Mutations in a nanobody designed against a bacterial transcriptional repressor

The target is a bacterial transcriptional repressor, or possibly one domain of it: MRKTKQRQVVLDIVRSTDAHPTADWVYEQARKVIPNISLGTVYRLLGRLQEEGLVVQLEAGSRKSRFDGQPGPHQHIVCERCGRIADVPDVVDRAATERIEQLTGYRVSTHRVEWFGLCPKCQE

The starting nanobody, numbered sequentially rather than by an antibody scheme, is: QVQLQESGGGLVQAGGSLRLSCVASGRDSGTYNIVWFRQAPGKERKFVAAIIYLSTYYAESVKGRFTISRDNAKNTVHLQMNSLKPEDTAVYYCHSADSATGEEYWGKGTQVTVSS

Computed backbone of the complex, before any changes:
Amino acid sequence: MRKTKQRQVVLDIVRSTDAHPTADWVYEQARKVIPNISLGTVYRLLGRLQEEGLVVQLEAGSRKSRFDGQPGPHQHIVCERCGRIADVPDVVDRAATERIEQLTGYRVSTHRVEWFGLCPKCQE
Amino acid sequence: QVQLQESGGGLVQAGGSLRLSCVASGRDSGTYNIVWFRQAPGKERKFVAAIIYLSTYYAESVKGRFTISRDNAKNTVHLQMNSLKPEDTAVYYCHSADSATGEEYWGKGTQVTVSS
């Protein structure tokens, strides 16, 4: 029972935002509802949720892992100044894929693209 | 900046009911998590109820008596408090946190007093 509640709280927190939170932020929200939850438990639960395909760990940037609870394929852009992550639709088209196949001789099954730049707030 | 404002507190006799509201205003908050806390005189602030994503959570002391709900059209979260007891007397606060900035927001609180 308690493990099920802890897992559901963590999952709901990650799903409640498109800001791609860190494990530390997830922990701070979770402890509001479950005061005795540990940071270690939050990391373990995020790892389990990732193994189940419900959460994706993002290594965008460098410092701390960020987590995406939004289902479905999409790309991300990272602000190099503040670390904010935004969702990007998949903009890699068929012509680009065909060019890679032509250059390499491989049959492409999938791709993954990371974008980096400066968010609108940091451009001010 | 997001601002939170509670309303609906008051004086009620034991066994009665009150409905608290937490209205979010300011920047477009969209869908947001709300956690209700309460603080009795001389006590620490304690968790009461939360609505997180699509789920609701309750402290054991209020489970079955309190119901949290969301009205997205009005950016409002309600806490329906039934079968109130003198132990429920406290200042009730709504709380939210911005996941992008880490910024935490608290309302000013609303007093609930349950007389025996």

All structures and binding outcomes described here are computed predictions, not measurements.

The first variant carries E104R in CDR3, and is predicted to bind worse than the starting design. Binder E104 forms a salt bridge with target K32. Arginine reverses the charge and pairs with target E28 instead, while framework F47 gains contact with K32. The new pairing apparently does not make up for the original, and the starting design remains the incumbent.

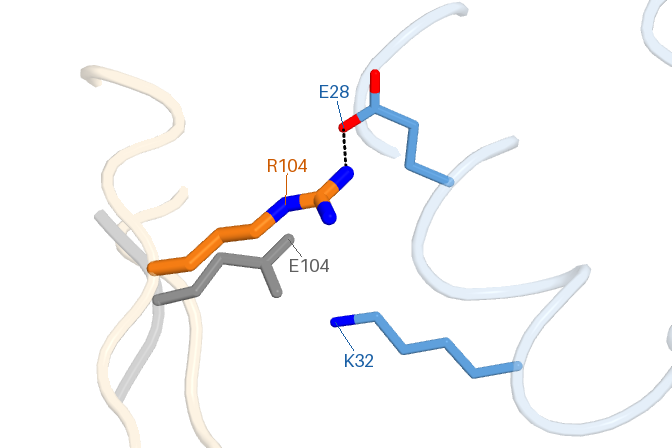
E104R near target E28 and K32, with the old side chain in gray, the new one in orange and target residues in blue. In every panel, a dashed line is a polar contact in that particular model; only those that persist from model to model count as bonds in the text.

The variant combining S55V in CDR2 with S99L in CDR3 shows greatly reduced predicted binding. In the incumbent, S55 hydrogen-bonds to target D12, and S99 hydrogen-bonds to target T17 while resting against W25. Both hydroxyls give way to larger nonpolar groups. The complex cannot be modelled reliably, so neither mutation can be singled out, and both are dropped.

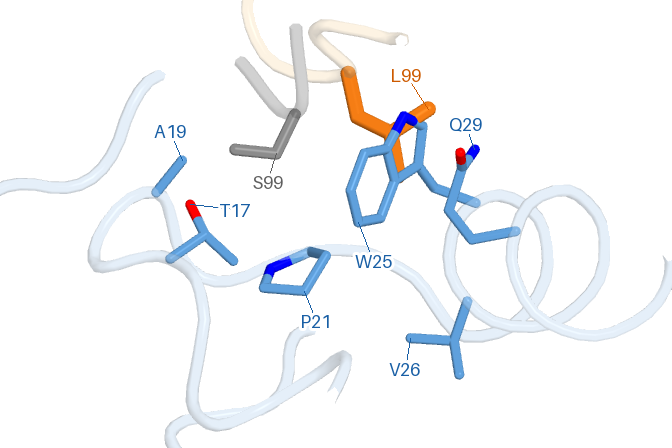
S99L laid onto the earlier design's pose, near target T17, A19, P21 and W25.

The predicted effect of I52N with S55L, both in CDR2, is a large reduction in binding relative to the incumbent. Binder I52 lies against target D12 and I13. The pair makes this hydrophobic position polar and removes the hydrogen-bonding group at position 55. Either could be costly, but no dependable binding mode emerges to distinguish them.

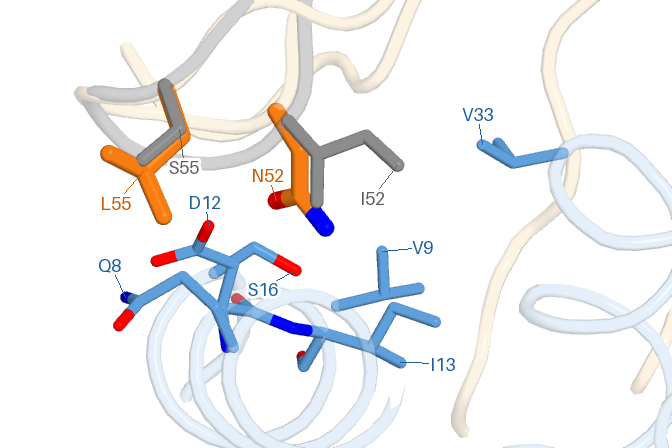
I52N and S55L laid onto the earlier design's pose, near target D12 and I13.

Judged against the incumbent, T56K with Y57W in CDR2 confers diminished predicted binding. Position 56 makes no persistent target contact as either residue. Y57 touches target V9 and V33 and hydrogen-bonds to D12 and the backbone of Q8. Tryptophan lies against K5, Q8, V9 and V33 but makes neither hydrogen bond. Their loss is the likelier cause, although the mutations are not tested separately.

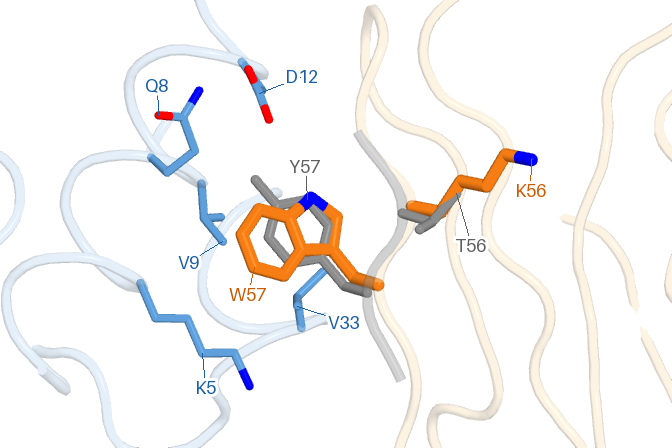
Y57W and T56K, with target K5, Q8, V9, D12 and V33.

With Y57V in CDR2 and D98E in CDR3, predicted binding is far worse than the incumbent's. Valine has neither the reach nor the hydroxyl of tyrosine, whereas binder D98 only grazes target W25. This points toward position 57, but the variant has no reliable modelled placement to confirm it.

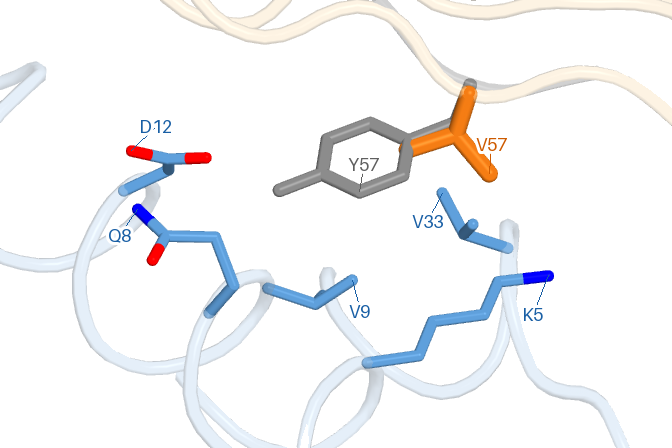
Y57V laid onto the earlier design's pose, near target Q8, V9, D12 and V33.

The S55N and D98E variant shows essentially unchanged predicted binding. Asparagine preserves the hydrogen bond to target D12 and also rests against that residue. E98 remains at the margin of target W25, and binder F47 gains contact with K32. A small polar alternative thus appears acceptable at position 55, and the tolerance of D98E here further implicates Y57V in the preceding variant. The incumbent is retained.

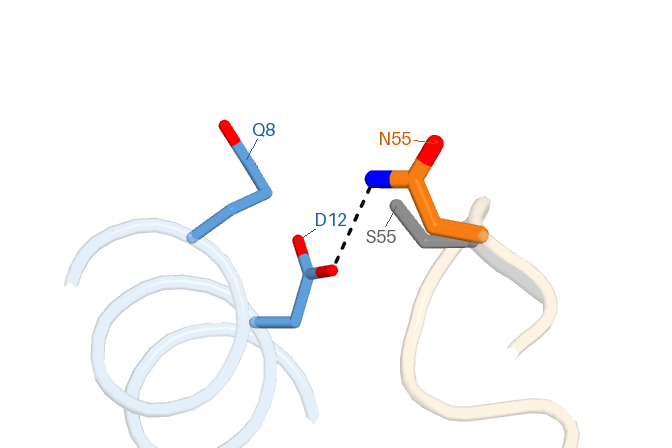
S55N, with target Q8 and D12.

The effect of G102D in CDR3 on predicted binding is neutral. Glycine and aspartate alike only brush target W25, and binder F47 again picks up K32. The added carboxylate finds no partner, which is consistent with a peripheral position. The mutation is not kept.

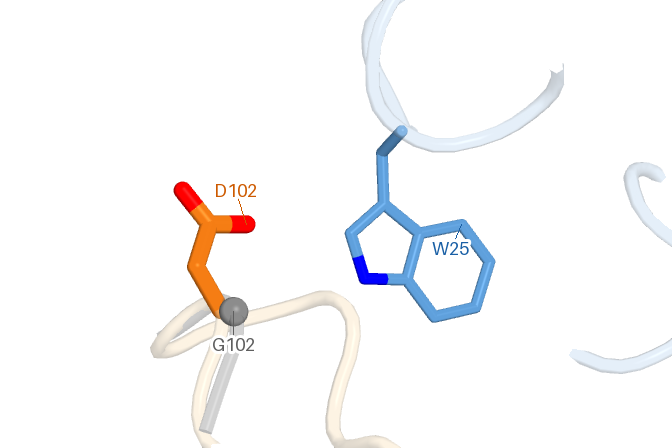
G102D, with target W25.

Judged against the incumbent, N33L in CDR1 confers improved predicted binding. Binder N33 hydrogen-bonds to target S16. Leucine gives up that bond but fits against I13, S16, W25 and Q29, and binder A97 comes into contact with W25. Covering this partly hydrophobic surface is probably worth more than the polar interaction it replaces. The N33L design becomes the incumbent.

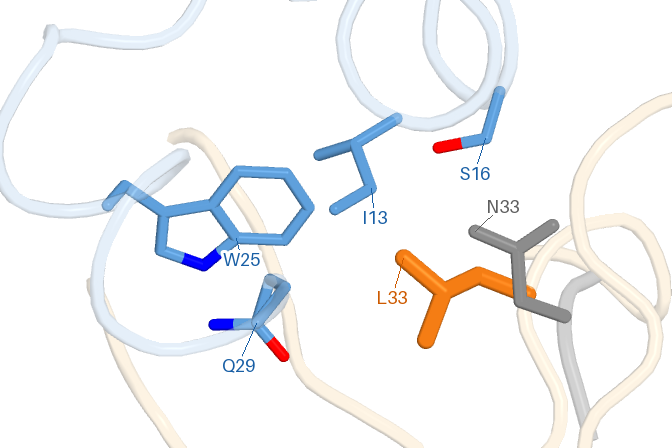
N33L, with target I13, S16, W25 and Q29.

For Y53R in CDR2, the prediction is worse binding than the new incumbent. The tyrosine lies across target D12, R15 and S16. Arginine keeps R15 and S16 but loses D12, and it brings a positive charge close to R15. A flat, neutral ring seems to suit this mixed-charge surface better, and Y53 stays.

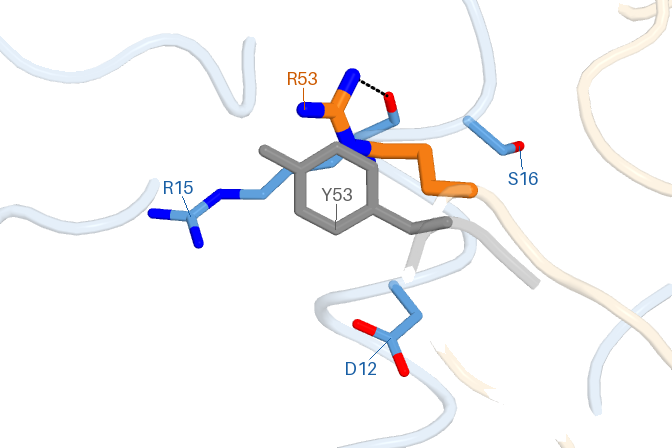
Y53R, with target D12, R15 and S16.

The A100V variant, altered in CDR3, shows about the same predicted binding as the incumbent. Valine touches target R84 just as alanine does, while binder A97 loses its contact with W25. The extra bulk reaches no new partner and is not carried forward.

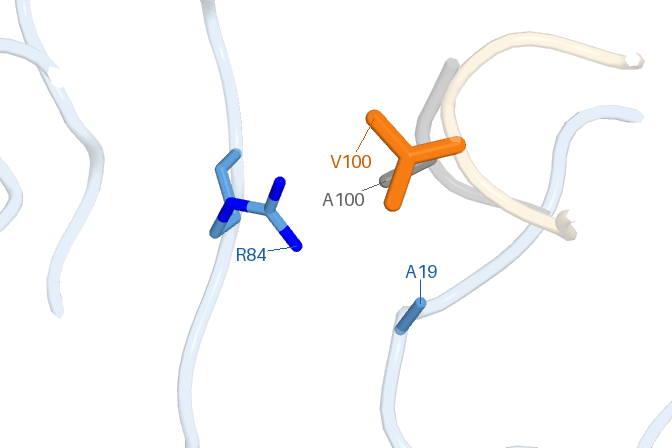
A100V, with target A19 and R84.

The predicted effect of S55M, judged against the incumbent, is a reduction in binding. Methionine still touches target D12 but no longer hydrogen-bonds to it. This single mutation supports the inference that position 55 needs a hydrogen-bond donor for the carboxylate. It fits the tolerance of asparagine and the poor results of the pairs containing valine or leucine.

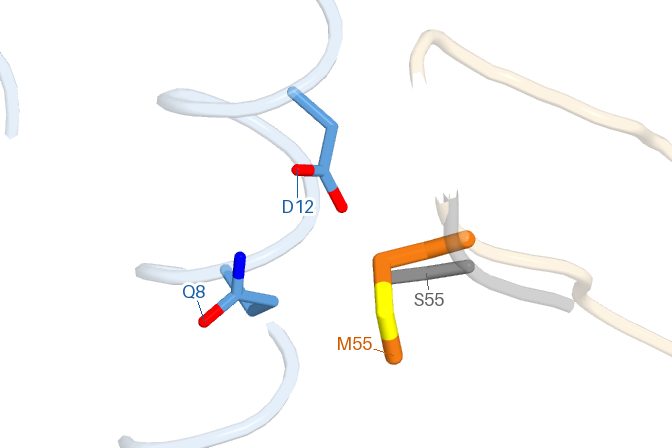
S55M, with target Q8 and D12.

Relative to the incumbent, L33S in CDR1 with Y53D in CDR2 confers sharply diminished predicted binding. Serine removes the nonpolar bulk that covers target I13 and W25, and aspartate replaces a ring with a negative charge near target D12. Both are plausible liabilities, but the modelled complex is too uncertain to apportion the loss.

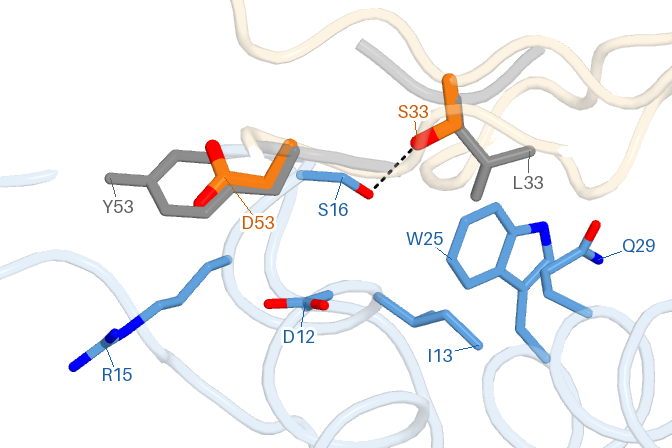
Y53D and L33S laid onto the earlier design's pose, near target D12, I13, R15, S16, W25 and Q29.

I52V, in CDR2, is predicted to bind worse than the incumbent. Valine contacts the same target residues as isoleucine, D12 and I13, so the contacts alone do not explain the result. The side chain is shorter by a carbon and may fill the space less completely. I52 is retained.

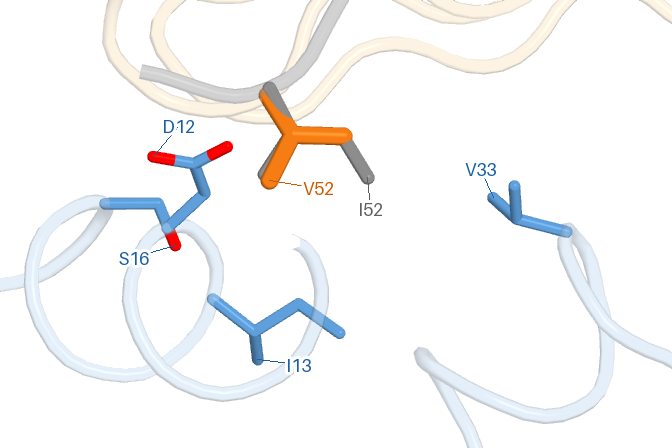
I52V, with target D12, I13, S16 and V33.

The Y53E variant shows reduced predicted binding. Glutamate keeps contact with target R15, without forming a salt bridge, and loses D12 and S16. Since both a positive and a negative replacement fare worse, the value of Y53 probably lies in the breadth of surface its ring covers.

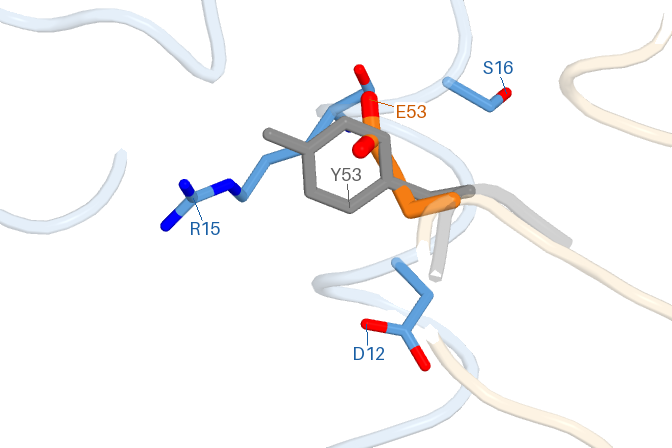
Y53E, with target D12, R15 and S16.

The effect of S99W in CDR3 on predicted binding is a large reduction from the incumbent. Tryptophan loses the serine's hydrogen bond and contact with target T17, and lies against A19, W25, R66 and R84. Elsewhere, binder L33 parts from target I13, A97 parts from W25, and a backbone hydrogen bond between binder D98 and W25 disappears. The indole appears too large for the site, disturbing the surrounding interface.

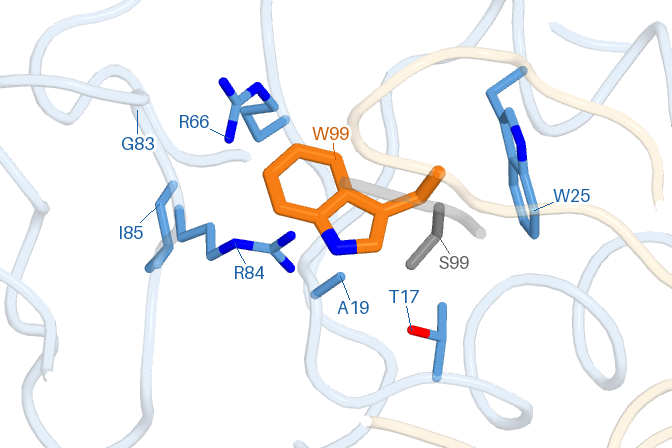
S99W, with target T17, A19, W25, R66 and R84.

Judged against the incumbent, Y32N in CDR1 with S99A in CDR3 confers improved predicted binding. Binder position 32 touches target S16 as either residue. A99 gives up the hydrogen bond to target T17 but stays against T17 and W25 and adds P21. A methyl group may suit this compact, largely nonpolar site, although neither mutation is tested alone. Both join N33L in the new incumbent.

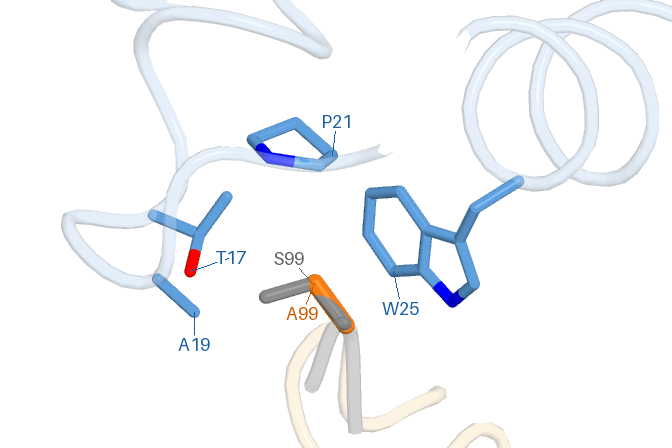
S99A, with target T17, A19, P21 and W25.

For A99W, predicted binding is far worse than that incumbent's. Tryptophan hydrogen-bonds to the backbone of target A19 and touches A19, P21, T22, W25 and R66. However, it leaves T17, binder A97 loses W25, and framework F47 loses K32. As with S99W, the new contacts seem to come at the expense of the overall fit, and A99 stays.

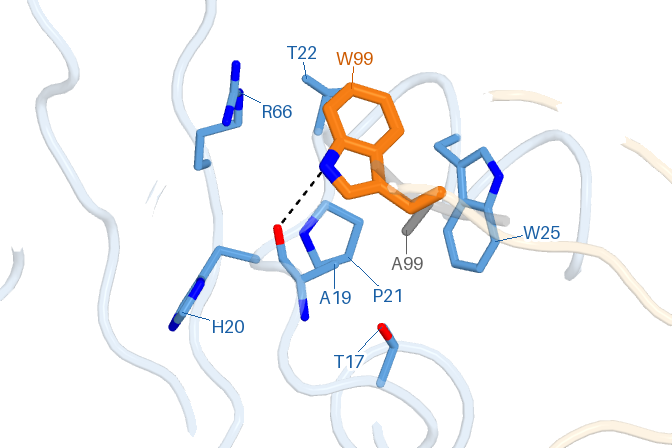
A99W, with target T17, A19, P21, T22, W25 and R66.

The variant with A99T and E104K, both in CDR3, shows greatly reduced predicted binding. Threonine restores a hydrogen bond to target T17, keeps P21 and W25, and adds A19, but binder A97 loses W25. K104 forfeits the salt bridge to target K32 and finds no lasting partner. The charge reversal is a likely contributor, given the E104R result, though crowding by threonine cannot be excluded. Neither mutation is kept.

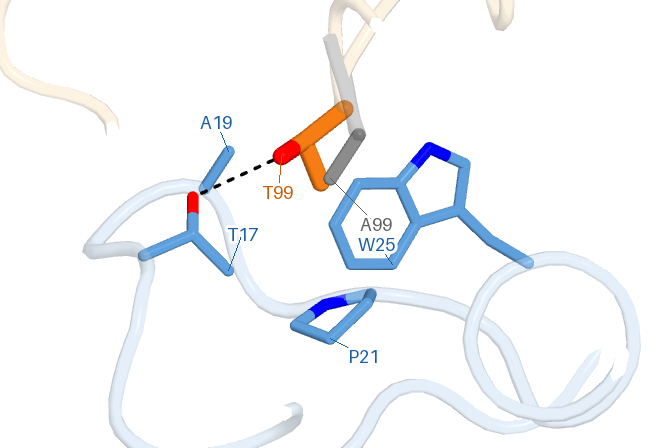
A99T, with target T17, A19, P21 and W25.

The predicted effect of N32Y with Y57Q, judged against the incumbent, is a reduction in binding. The reversion at binder position 32 preserves contact with target S16. Q57 still touches target V9 and V33, but loses K5 and the tyrosine's hydrogen bonds to D12 and the backbones of Q8 and V9. The contacts implicate position 57, although the reversion may contribute. The incumbent stands.

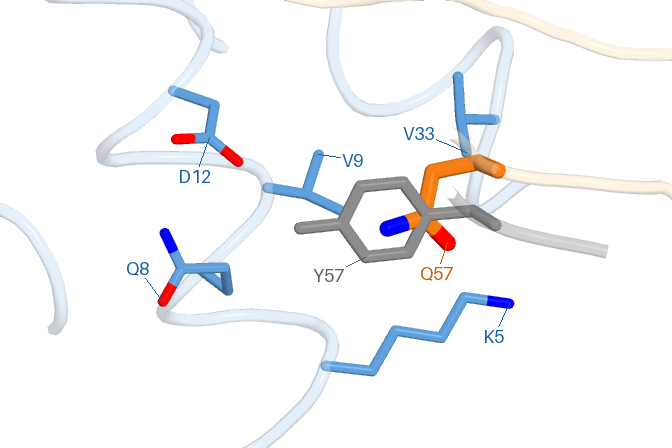
Y57Q, with target K5, Q8, V9, D12 and V33.

The best design overall carries Y32N, N33L and S99A, and is predicted to bind far better than the starting nanobody, with a confidently modelled interface. Its sequence is: QVQLQESGGGLVQAGGSLRLSCVASGRDSGTNLIVWFRQAPGKERKFVAAIIYLSTYYAESVKGRFTISRDNAKNTVHLQMNSLKPEDTAVYYCHSADAATGEEYWGKGTQVTVSS

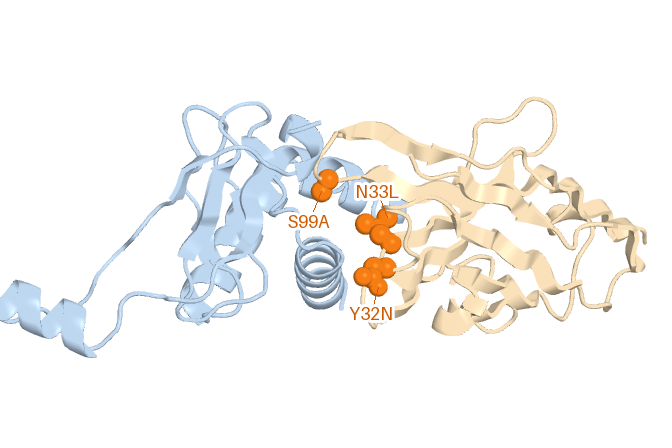
The final complex, with the target in pale blue, the binder in pale orange and the side chains that differ from the start as orange spheres.

Against this target, the predictions favor a CDR2 that gathers around target D12. Binder position 57 is best served by tyrosine, which combines a ring against target K5, V9 and V33 with hydrogen bonds to D12 and the nearby backbone. Position 55 calls for a small donor, serine or asparagine. Isoleucine is preferred at 52, against D12 and I13, and tyrosine at 53, across D12, R15 and S16.

In CDR1 and CDR3, the predictions favor nonpolar side chains of the appropriate size. Leucine suits position 33, where it rests on target S16 and Q29 in the final model. Position 99 appears to need a small residue against target T17, P21 and W25, with alanine performing best when accompanied by N32, and binder A97 also touches W25. Target K32 is best met by the acidic E104, alongside a hydrogen bond from binder H95 and contacts from framework F37 and F47. Binder positions 98, 100 and 102 tolerate the changes tried but offer no predicted gain.

The predictions disfavor bulk at binder position 99, positive charge at 104, either charge at 53, nonpolar residues at 55, a shorter side chain at 52 and the tested replacements of Y57.